# Worked Problems in Interface Design: A Helical Minibinder on a DUF1902 Domain

One aromatic side chain gives this site its character: a phenylalanine on a target helix, close to an exposed isoleucine and a pair of acidic residues. A binder here must satisfy greasy and charged surface side by side. The target is a DUF1902 domain-containing protein from the Cyanobacteriota/Melainabacteria group, and the binder is an 89-residue minibinder.

Target sequence: MTLNDPRKIYTHATNASSNETGAVLHVRYKGTSRDIALDILEVESGTADDEIKRAVAAFLDTSLDDLKLLVIERHENGNLTMRPPAVFG

Starting binder sequence: SNLKNLYRQIRRLYIKIIQFIQKDVEQREQQGQQQGQQQEVEELAEEVLDYGGSVFYNAKKANEKDYEKLKEDVKNLEKLFQKYKKLVA

A model of the two together, with the target as the first chain:
């Protein structure tokens, strides 16, 4: 695994020392995709959307406003997806 | 407790290390850094992230008997991170 791809640095950091099969948040934002361990965000599948967004904003060092319109999907295996809303006409 | 405070310190440090390394990687890709030094930077970044992750997850599952070892681990992580910062300065 290489570290010269900025889109992969978060995945490497969250997987590098984990001995636990932990749930991740898959973030699709501004044309990039990243996986962030829920353990480092201190959130879980039951955590409210706004709290998850605050944790992600702090982790990415970005404005909460950048994330306000993103949708959070909760998967049966405990993983989460944060992504732009569906396009509607 | 002192252990909970140390855990929060470790989590904050690890997140800062991740943020710093990601920013550095993005800047280096923008500037087209030389291949030889780029490999050394990538190897040290991987080492810092791997060790930092190990310290984070050990702190997450630690008990009181681990306190002194974790304090030493934090110092070692800080030294390794400083080595990275000097390399990329």
């Amino acid at each position: 695994m290489t570290l010269n791809d900025p889109r992969k640095i978060y995945t490497h950091a969250t997987n590098a020392s984990s001995n636990e099969t932990g749930a991740v948040l898959h973030v699709r934002y501004k044309g990039t995709s990243r996986d962030i361990a829920l353990d480092i965000l201190e959130v879980e599948s039951g955590t409210a959307d706004d709290e998850i967004k605050r944790a992600v904003a702090a982790f990415l060092d970005t404005s909460l406003d950048d994330l306000k319109l993103l949708v959070i999907e909760r998967h049966e295996n405990g993983n989460l997806t944060m992504r732009p809303p569906a396009v509607f006409g | 407790s002192n252990l909970k405070n140390l855990y929060r310190q470790i989590r904050r440090l690890y997140i800062k290390i991740i943020q710093f390394i990601q920013k550095d990687v993005e800047q280096r890709e923008q500037q087209g850094q030389q291949q030889g030094q780029q490999q050394e930077v990538e190897e040290l970044a991987e080492e810092v992230l791997d060790y930092g992750g190990s310290v984070f997850y050990n702190a997450k599952k630690a008990n009181e008997k681990d306190y002194e070892k974790l304090k030493e681990d934090v110092k070692n992580l800080e030294k390794l991170f400083q080595k990275y910062k000097k390399l990329v300065a």

The phenylalanine is target Phe59, the isoleucine is Ile40, and the acids are Asp39 and Glu42. Two binder helices cover them. From helix 1, Arg11 pairs with target Glu42 while Ile15 and Ile18 lie against Phe59. From helix 2, Phe56, Tyr57 and Lys60 gather around Asp39, and Leu49 meets Ile9 and His12.

Every structure below is computed, and so is every gain, loss or neutral effect; none is a measurement. Each problem compares a mutant with the template, meaning the best design so far. The first template is the starting binder.

## Lys60→Asn

Binder Lys60, on helix 2, lies against target Asp39 and forms a salt bridge with it. The replacement is shorter and uncharged. What is the effect of Lys60→Asn on binding to the target?

Result: Negative. The mutant is predicted to bind far worse, and the template stays as it was.

The model no longer places Asn60 reliably against the target, so its new contacts cannot be read. A likely reason is charge: asparagine cannot form the salt bridge that lysine makes with Asp39.

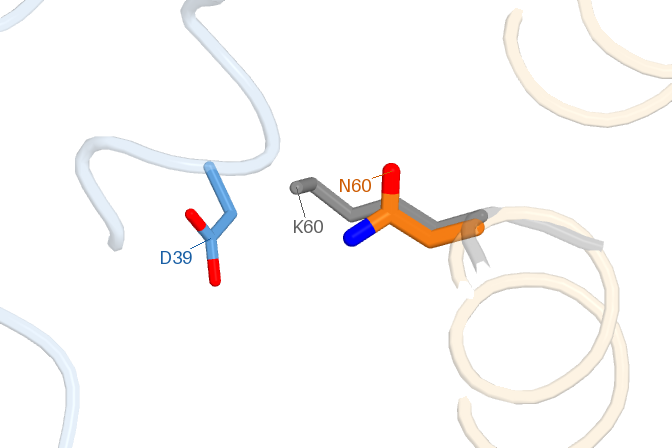
Binder Lys60→Asn beside target Asp39, with the mutant laid onto the template's pose; the old side chain is gray, the new one orange and the target's residue blue. Each close-up shows one of several predicted models, with close polar atoms joined by dashes; the text goes by what most predictions agree on, which may be fewer bonds.

## Arg11→Pro/Gly53→Glu

Binder Arg11, on helix 1, hydrogen-bonds to the backbone of target Ile40 and forms a salt bridge with target Glu42. Gly53, on helix 2, only grazes target Ser17. Quick sanity check on the double replacement: gain, loss, or wash?

Result: Loss, and a large one by prediction. The template is unchanged.

Neither new residue has a dependable modelled position. Proline carries no charge to answer Glu42 and fits poorly inside a helix, which probably contributes. Because the two replacements arrive together, the damage cannot be assigned to either one.

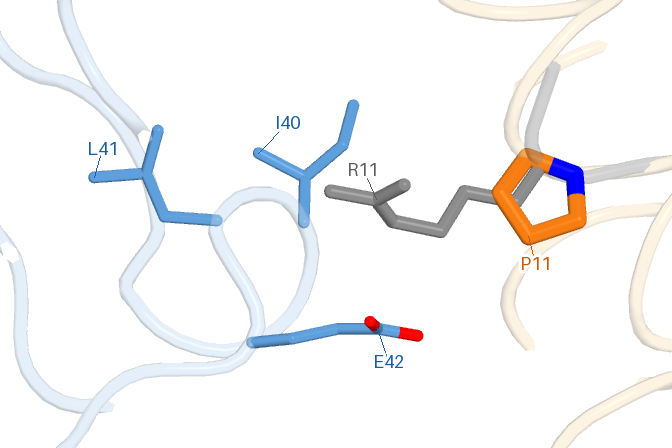
Binder Arg11→Pro near target Ile40, Leu41 and Glu42, with the mutant laid onto the template's pose.

## Glu42→Arg

This is the binder's own Glu42, on helix 2, not the target residue of the same number. It makes only slight contact with target Leu3 and Asn4. Does the binder bind the target better with arginine here?

Result: No, about the same, as far as the prediction can tell. The template is kept.

Arg42 has a light contact with Leu3 and loses the one with Asn4. Reversing the charge matters little in this setting, perhaps because neither side chain is firmly engaged.

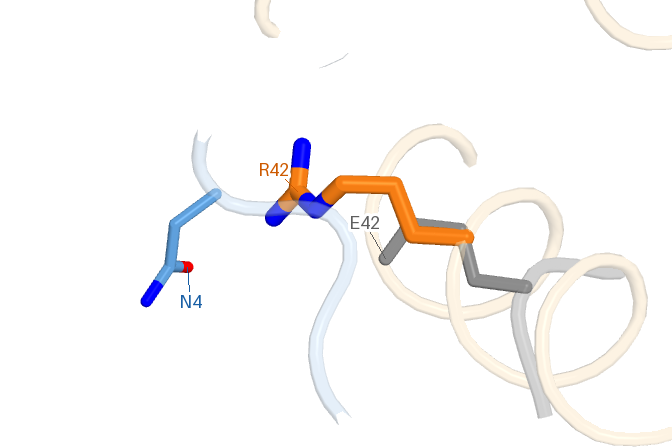
Binder Glu42→Arg beside target Asn4.

## Glu29→Ala/Gly53→Lys

Binder Glu29, near the end of helix 1, rests against target Asn4 and Pro6. Gly53, on helix 2, is again the residue that skims Ser17. Would this pair of replacements compromise the binder's hold on the target?

Result: Unlikely; the predicted hold stays about the same. The template does not change.

Ala29 keeps just a trace of contact with Asn4. Lys53 reaches target Asn15, lying against it and hydrogen-bonding to its backbone. The new contact may offset the lost one, but the pair does not separate their effects.

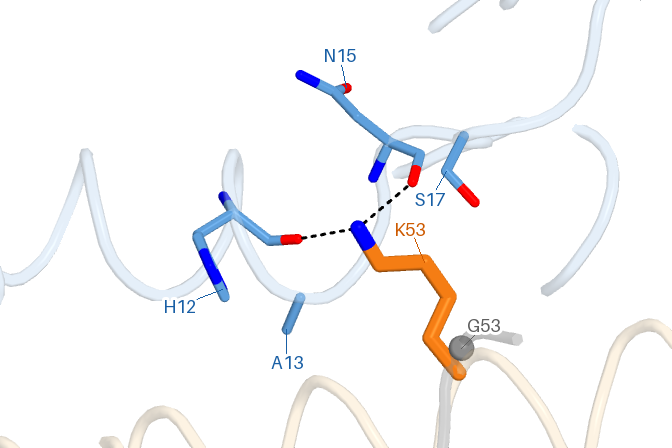
Binder Gly53→Lys near target His12, Ala13, Asn15 and Ser17.

## Phe56→Tyr

Binder Phe56, on helix 2, sits over target Asp39 and Ile40. The replacement keeps the ring and adds a hydroxyl. Characterise the effect of Phe56→Tyr on binding to the target.

Result: Unfavourable: predicted binding is worse, so the template stands.

Tyr56 still covers Ile40 and gains a hydrogen bond to the backbone of Asp39. Elsewhere, binder Glu46 loses its contact with Leu3, and Tyr57 loses its contact with Asp39. The inference is that one added polar contact does not repay those losses.

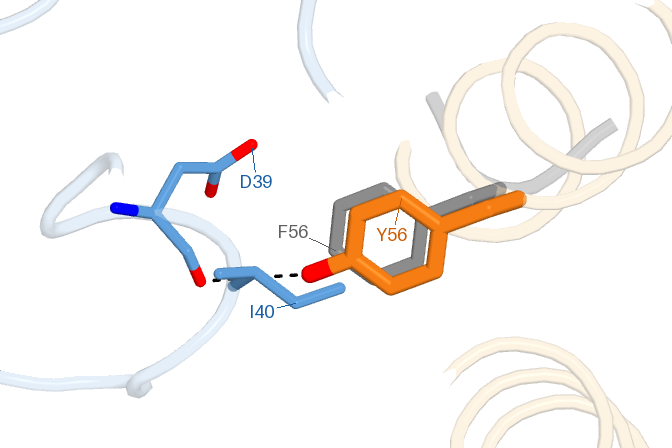
Binder Phe56→Tyr with target Asp39 and Ile40.

## Gln19→Ile/Lys61→Thr

Binder Gln19, midway along helix 1, hydrogen-bonds to the backbone of target Ala58 and Phe59. Lys61, on helix 2, has a faint contact with target Asn19. What is the effect of replacing both on binding?

Result: Negative; the mutant is predicted to be worse, and the template remains.

Ile19 makes only light contact with Tyr10 and Phe59, while Thr61 has no steady partner. Tyr57 gains contact with Ala13, but Glu46 loses His12. Isoleucine's side chain cannot hydrogen-bond, a plausible part of the cost, though the share due to Lys61→Thr is unknown.

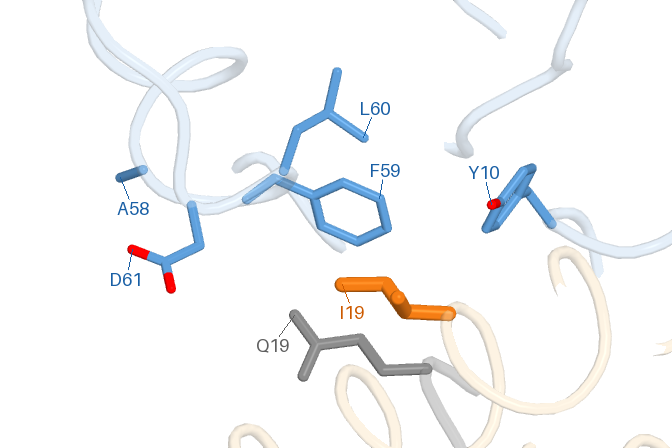
Binder Gln19→Ile near target Tyr10, Ala58, Phe59, Leu60 and Asp61.

## Tyr57→His

Binder Tyr57, on helix 2, lies against target Ser18 and Asp39. Histidine is a smaller, more polar ring. Quick sanity check: gain, loss, or wash?

Result: Loss. The prediction is worse binding, and the template carries on unaltered.

His57 turns to the serines, touching Ser17 and Ser18 and hydrogen-bonding to the backbone of Ser17. Its contact with Asp39 disappears. Probably the smaller ring gives up more at Asp39 than it recovers at the serines.

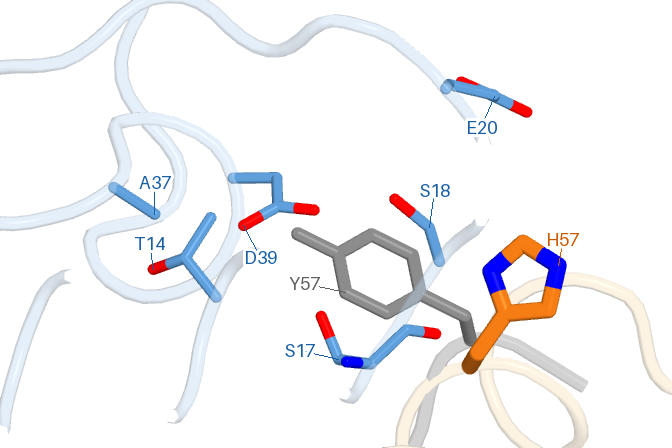
Binder Tyr57→His among target Thr14, Ser17, Ser18, Glu20, Ala37 and Asp39.

## Arg8→Gln

Binder Arg8, near the start of helix 1, has a marginal contact with target Glu42. Glutamine is shorter and neutral but can still hydrogen-bond. Does the binder bind the target better with Arg8→Gln?

Result: Yes, better, according to the prediction. This mutant becomes the template, and Gln8 is carried forward.

Gln8 forms a hydrogen bond to Glu42. Charge alone would have favoured arginine, so the gain more likely reflects a contact actually made than a change in electrostatic attraction.

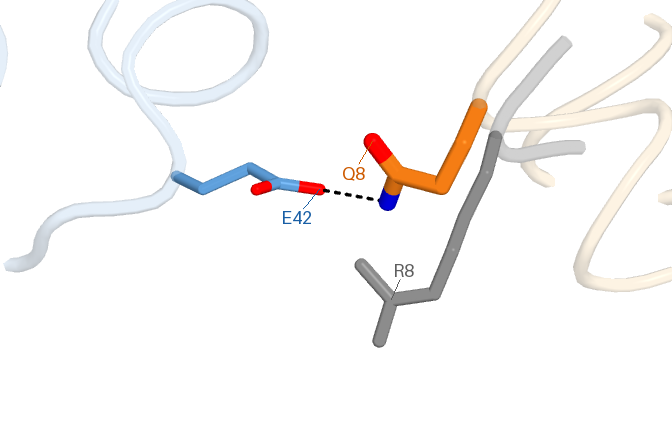
Binder Arg8→Gln facing target Glu42.

## Tyr14→Trp

In the new template, binder Tyr14, on helix 1, hydrogen-bonds to the backbone of target Ala13 and lies against Ala13 and Ile40. Would the larger tryptophan compromise the hold on the target?

Result: Yes, severely: the mutant is predicted to bind far worse. The Gln8 template stays.

Trp14 keeps Ala13 but loses the hydrogen bond and Ile40. Other contacts go too: Ile18 with Phe59, Asp50 with His12, and Tyr57 with Asp39. Tryptophan's bulk may be hard to accommodate here.

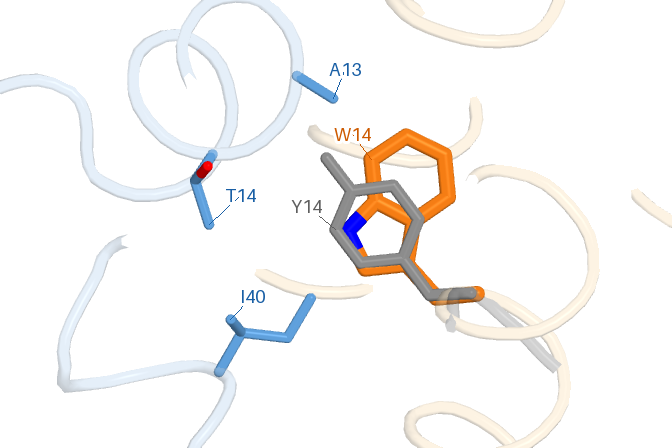
Binder Tyr14→Trp near target Ala13, Thr14 and Ile40.

## Tyr7→Pro/Val25→Phe

Binder Tyr7, early in helix 1, lightly meets target Asp39 and Glu42. Val25, further along the same helix, sits against target Ile9. Characterise the effect of the double replacement on binding.

Result: Unfavourable: predicted binding is worse, and the template holds.

Pro7 has no steady target contact. Phe25 spreads over Leu3, Asn4, Pro6 and Ile9, while Phe56 gains Ser17 and Tyr57 gains Asn19. Against this, Tyr14 loses Ile40, Tyr57 loses Asp39, and Glu29 comes close to the like-charged Asp5. More contact at position 25 evidently does not rescue the pair; which replacement does the harm remains open.

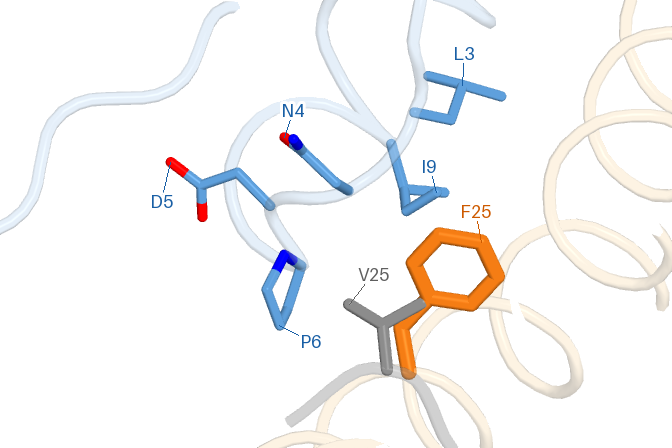
Binder Val25→Phe among target Leu3, Asn4, Asp5, Pro6 and Ile9.

## Glu29→Asp

In this template, binder Glu29, on helix 1, makes slight contact with target Asn4 and Pro6. Aspartate keeps the charge on a shorter side chain. What is the effect on binding?

Result: Neutral, by prediction. The template is retained.

Asp29 still grazes Asn4 but no longer reaches Pro6. With so little contact at stake, shortening the side chain probably has little to disturb.

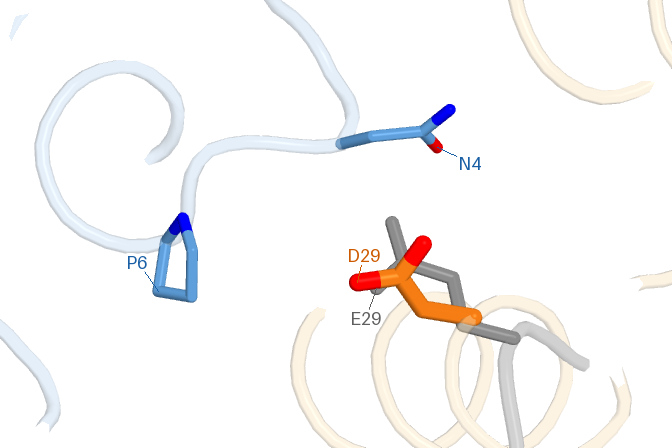
Binder Glu29→Asp near target Asn4 and Pro6.

## Glu46→Pro

Binder Glu46, within helix 2, lies against target Leu3 and His12. Quick sanity check on Glu46→Pro: gain, loss, or wash?

Result: Loss, predicted to be large. The template is unaffected.

The model gives Pro46 no trustworthy placement. Proline disfavours the interior of a helix, so the likely problem is disruption of helix 2 as well as the loss of glutamate's own contacts.

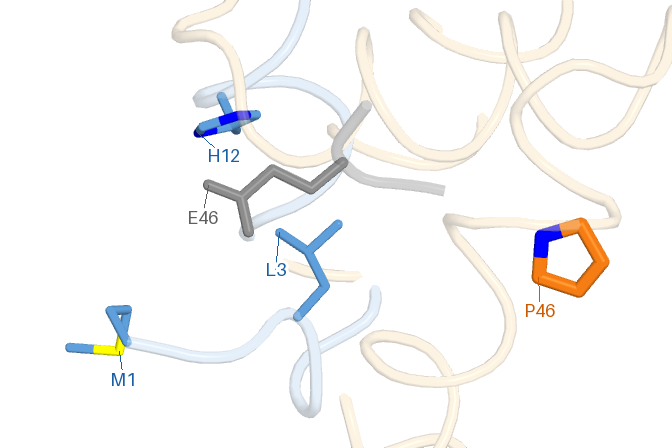
Binder Glu46→Pro near target Met1, Leu3 and His12, with the mutant laid onto the template's pose.

## Ile15→Leu/Leu49→Tyr

Binder Ile15, on helix 1, covers target Ile40 and Phe59. Leu49, on helix 2, lightly meets target Ile9 and Ala16. Does the binder bind the target better with both replaced?

Result: No, far worse in the prediction. The template stays in place.

Neither new side chain is positioned with confidence. Leucine is as greasy as isoleucine, so polarity does not explain a problem at 15; tyrosine is larger and more polar than leucine, which may matter at 49. The pair leaves the cause unresolved.

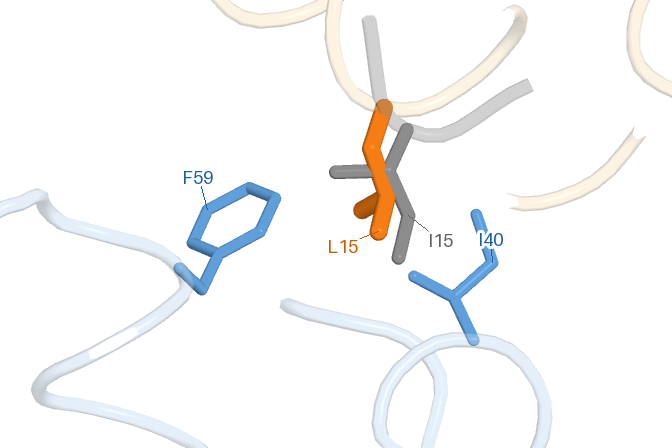
Binder Ile15→Leu with target Ile40 and Phe59.

## Leu49→Glu

Here binder Leu49 is replaced alone, in the same template and with the same light contacts to target Ile9 and Ala16. Would Leu49→Glu compromise the hold on the target?

Result: Yes, likely compromising it badly: predicted binding is far worse. The template remains.

Glu49 has no reliable modelled contacts. A negative charge among nonpolar neighbours is the probable difficulty. This mutant shows position 49 to be sensitive by itself, although it does not settle what tyrosine did there.

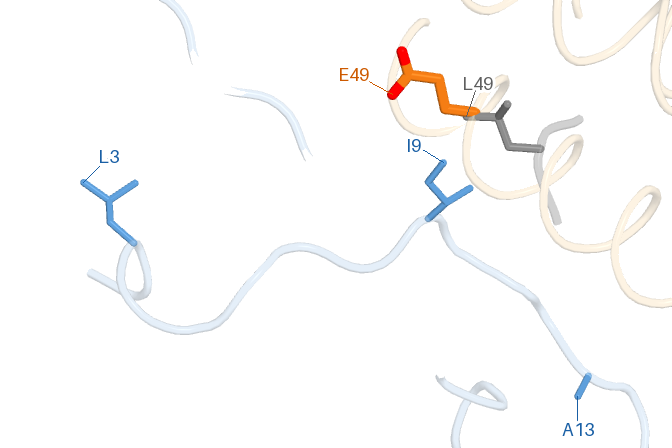
Binder Leu49→Glu near target Leu3, Ile9 and Ala13.

## Gln19→Asn

Binder Gln19, on helix 1, still hydrogen-bonds to the backbone of target Ala58 and Phe59. Asparagine carries the same amide on a shorter side chain. Characterise the effect of this replacement on binding.

Result: Favourable: predicted binding improves. Asn19 joins Gln8 in the new template.

Asn19 keeps the hydrogen bond to the backbone of Phe59 and drops the one to Ala58. Retaining the amide fits with keeping a polar contact, but the contacts do not explain why the shorter residue should do better.

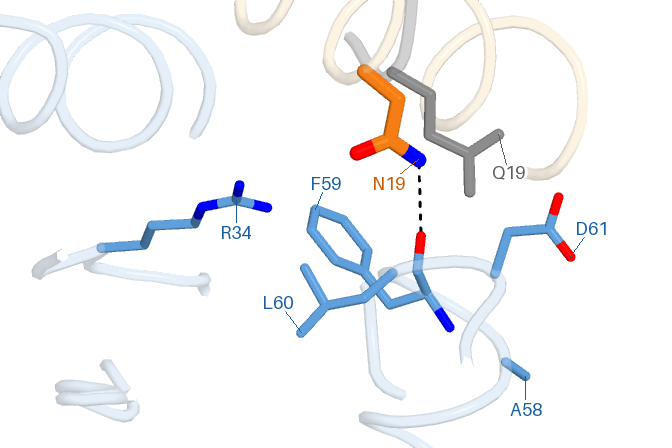
Binder Gln19→Asn near target Arg34, Ala58, Phe59, Leu60 and Asp61.

## Glu42→Arg/Gly53→Lys

Both replacements have appeared before, but not together, and the template now carries Gln8 and Asn19. Binder Glu42, on helix 2, lies against target Leu3; Gly53, on the same helix, just meets Ala13. What is the effect of the pair on binding?

Result: Positive. The mutant is predicted to bind better and becomes the template.

Arg42 now lies against Asn4 and Ile9, and Lys53 has light contacts with His12, Ala13, Asn15 and Ala16. The whole pose also shifts, so the gain belongs to the combination in this setting, not to either residue.

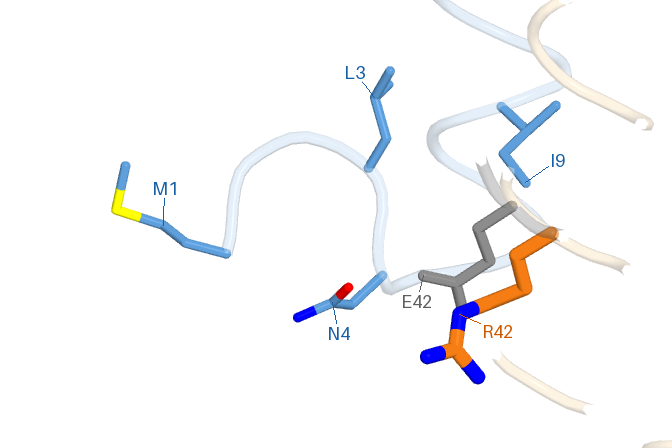
Binder Glu42→Arg near target Met1, Leu3, Asn4 and Ile9.

## The Best Design

The last template is the overall best, predicted to bind far better than the starting binder. It carries Arg8→Gln, Gln19→Asn, Glu42→Arg and Gly53→Lys.

Final binder sequence: SNLKNLYQQIRRLYIKIINFIQKDVEQREQQGQQQGQQQEVRELAEEVLDYGKSVFYNAKKANEKDYEKLKEDVKNLEKLFQKYKKLVA

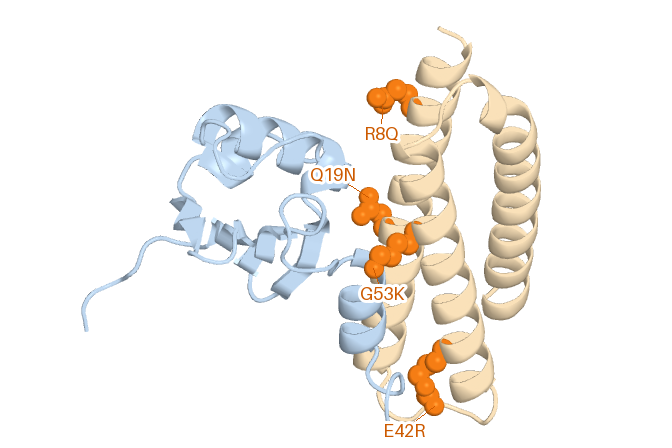
The whole final complex, with the target pale blue, the binder pale orange and the side chains that differ from the start shown as orange spheres.

## What This Target Wants from a Binder

The predictions favor a binder that answers the acidic edge without giving up the greasy centre. At target Glu42, they favor Arg11 for its charge and Gln8 for its hydrogen bond. At target Asp39, Lys60 supplies a positive charge, and Tyr57 a ring that histidine does not replace well.

Around target Ile40 and Phe59, the favored set is Tyr14, Ile15 and Phe56. Tryptophan at 14 and tyrosine at 56 both fare worse, so neither extra bulk nor an extra hydroxyl is a safe improvement. At position 19, a short amide is favored: asparagine does better than glutamine, and in the final model it hydrogen-bonds to target Arg34 as well as to the backbone of Phe59. Isoleucine there fares worse, but only in company with another replacement.

Leu49 should stay nonpolar; glutamate is strongly disfavored. Positions 29 and 53 look more forgiving. Arginine at 42 is neutral alone in the first template and part of a gain beside Lys53 in a later one, so its value seems to depend on its surroundings.

The clearest thing to avoid is proline within the helices: alone at 46 it is predicted to be very costly, and the mutants carrying it at 7 or 11 also lose, though each has a second replacement. The broader lesson is to judge the whole interface, since a new local contact can accompany losses elsewhere.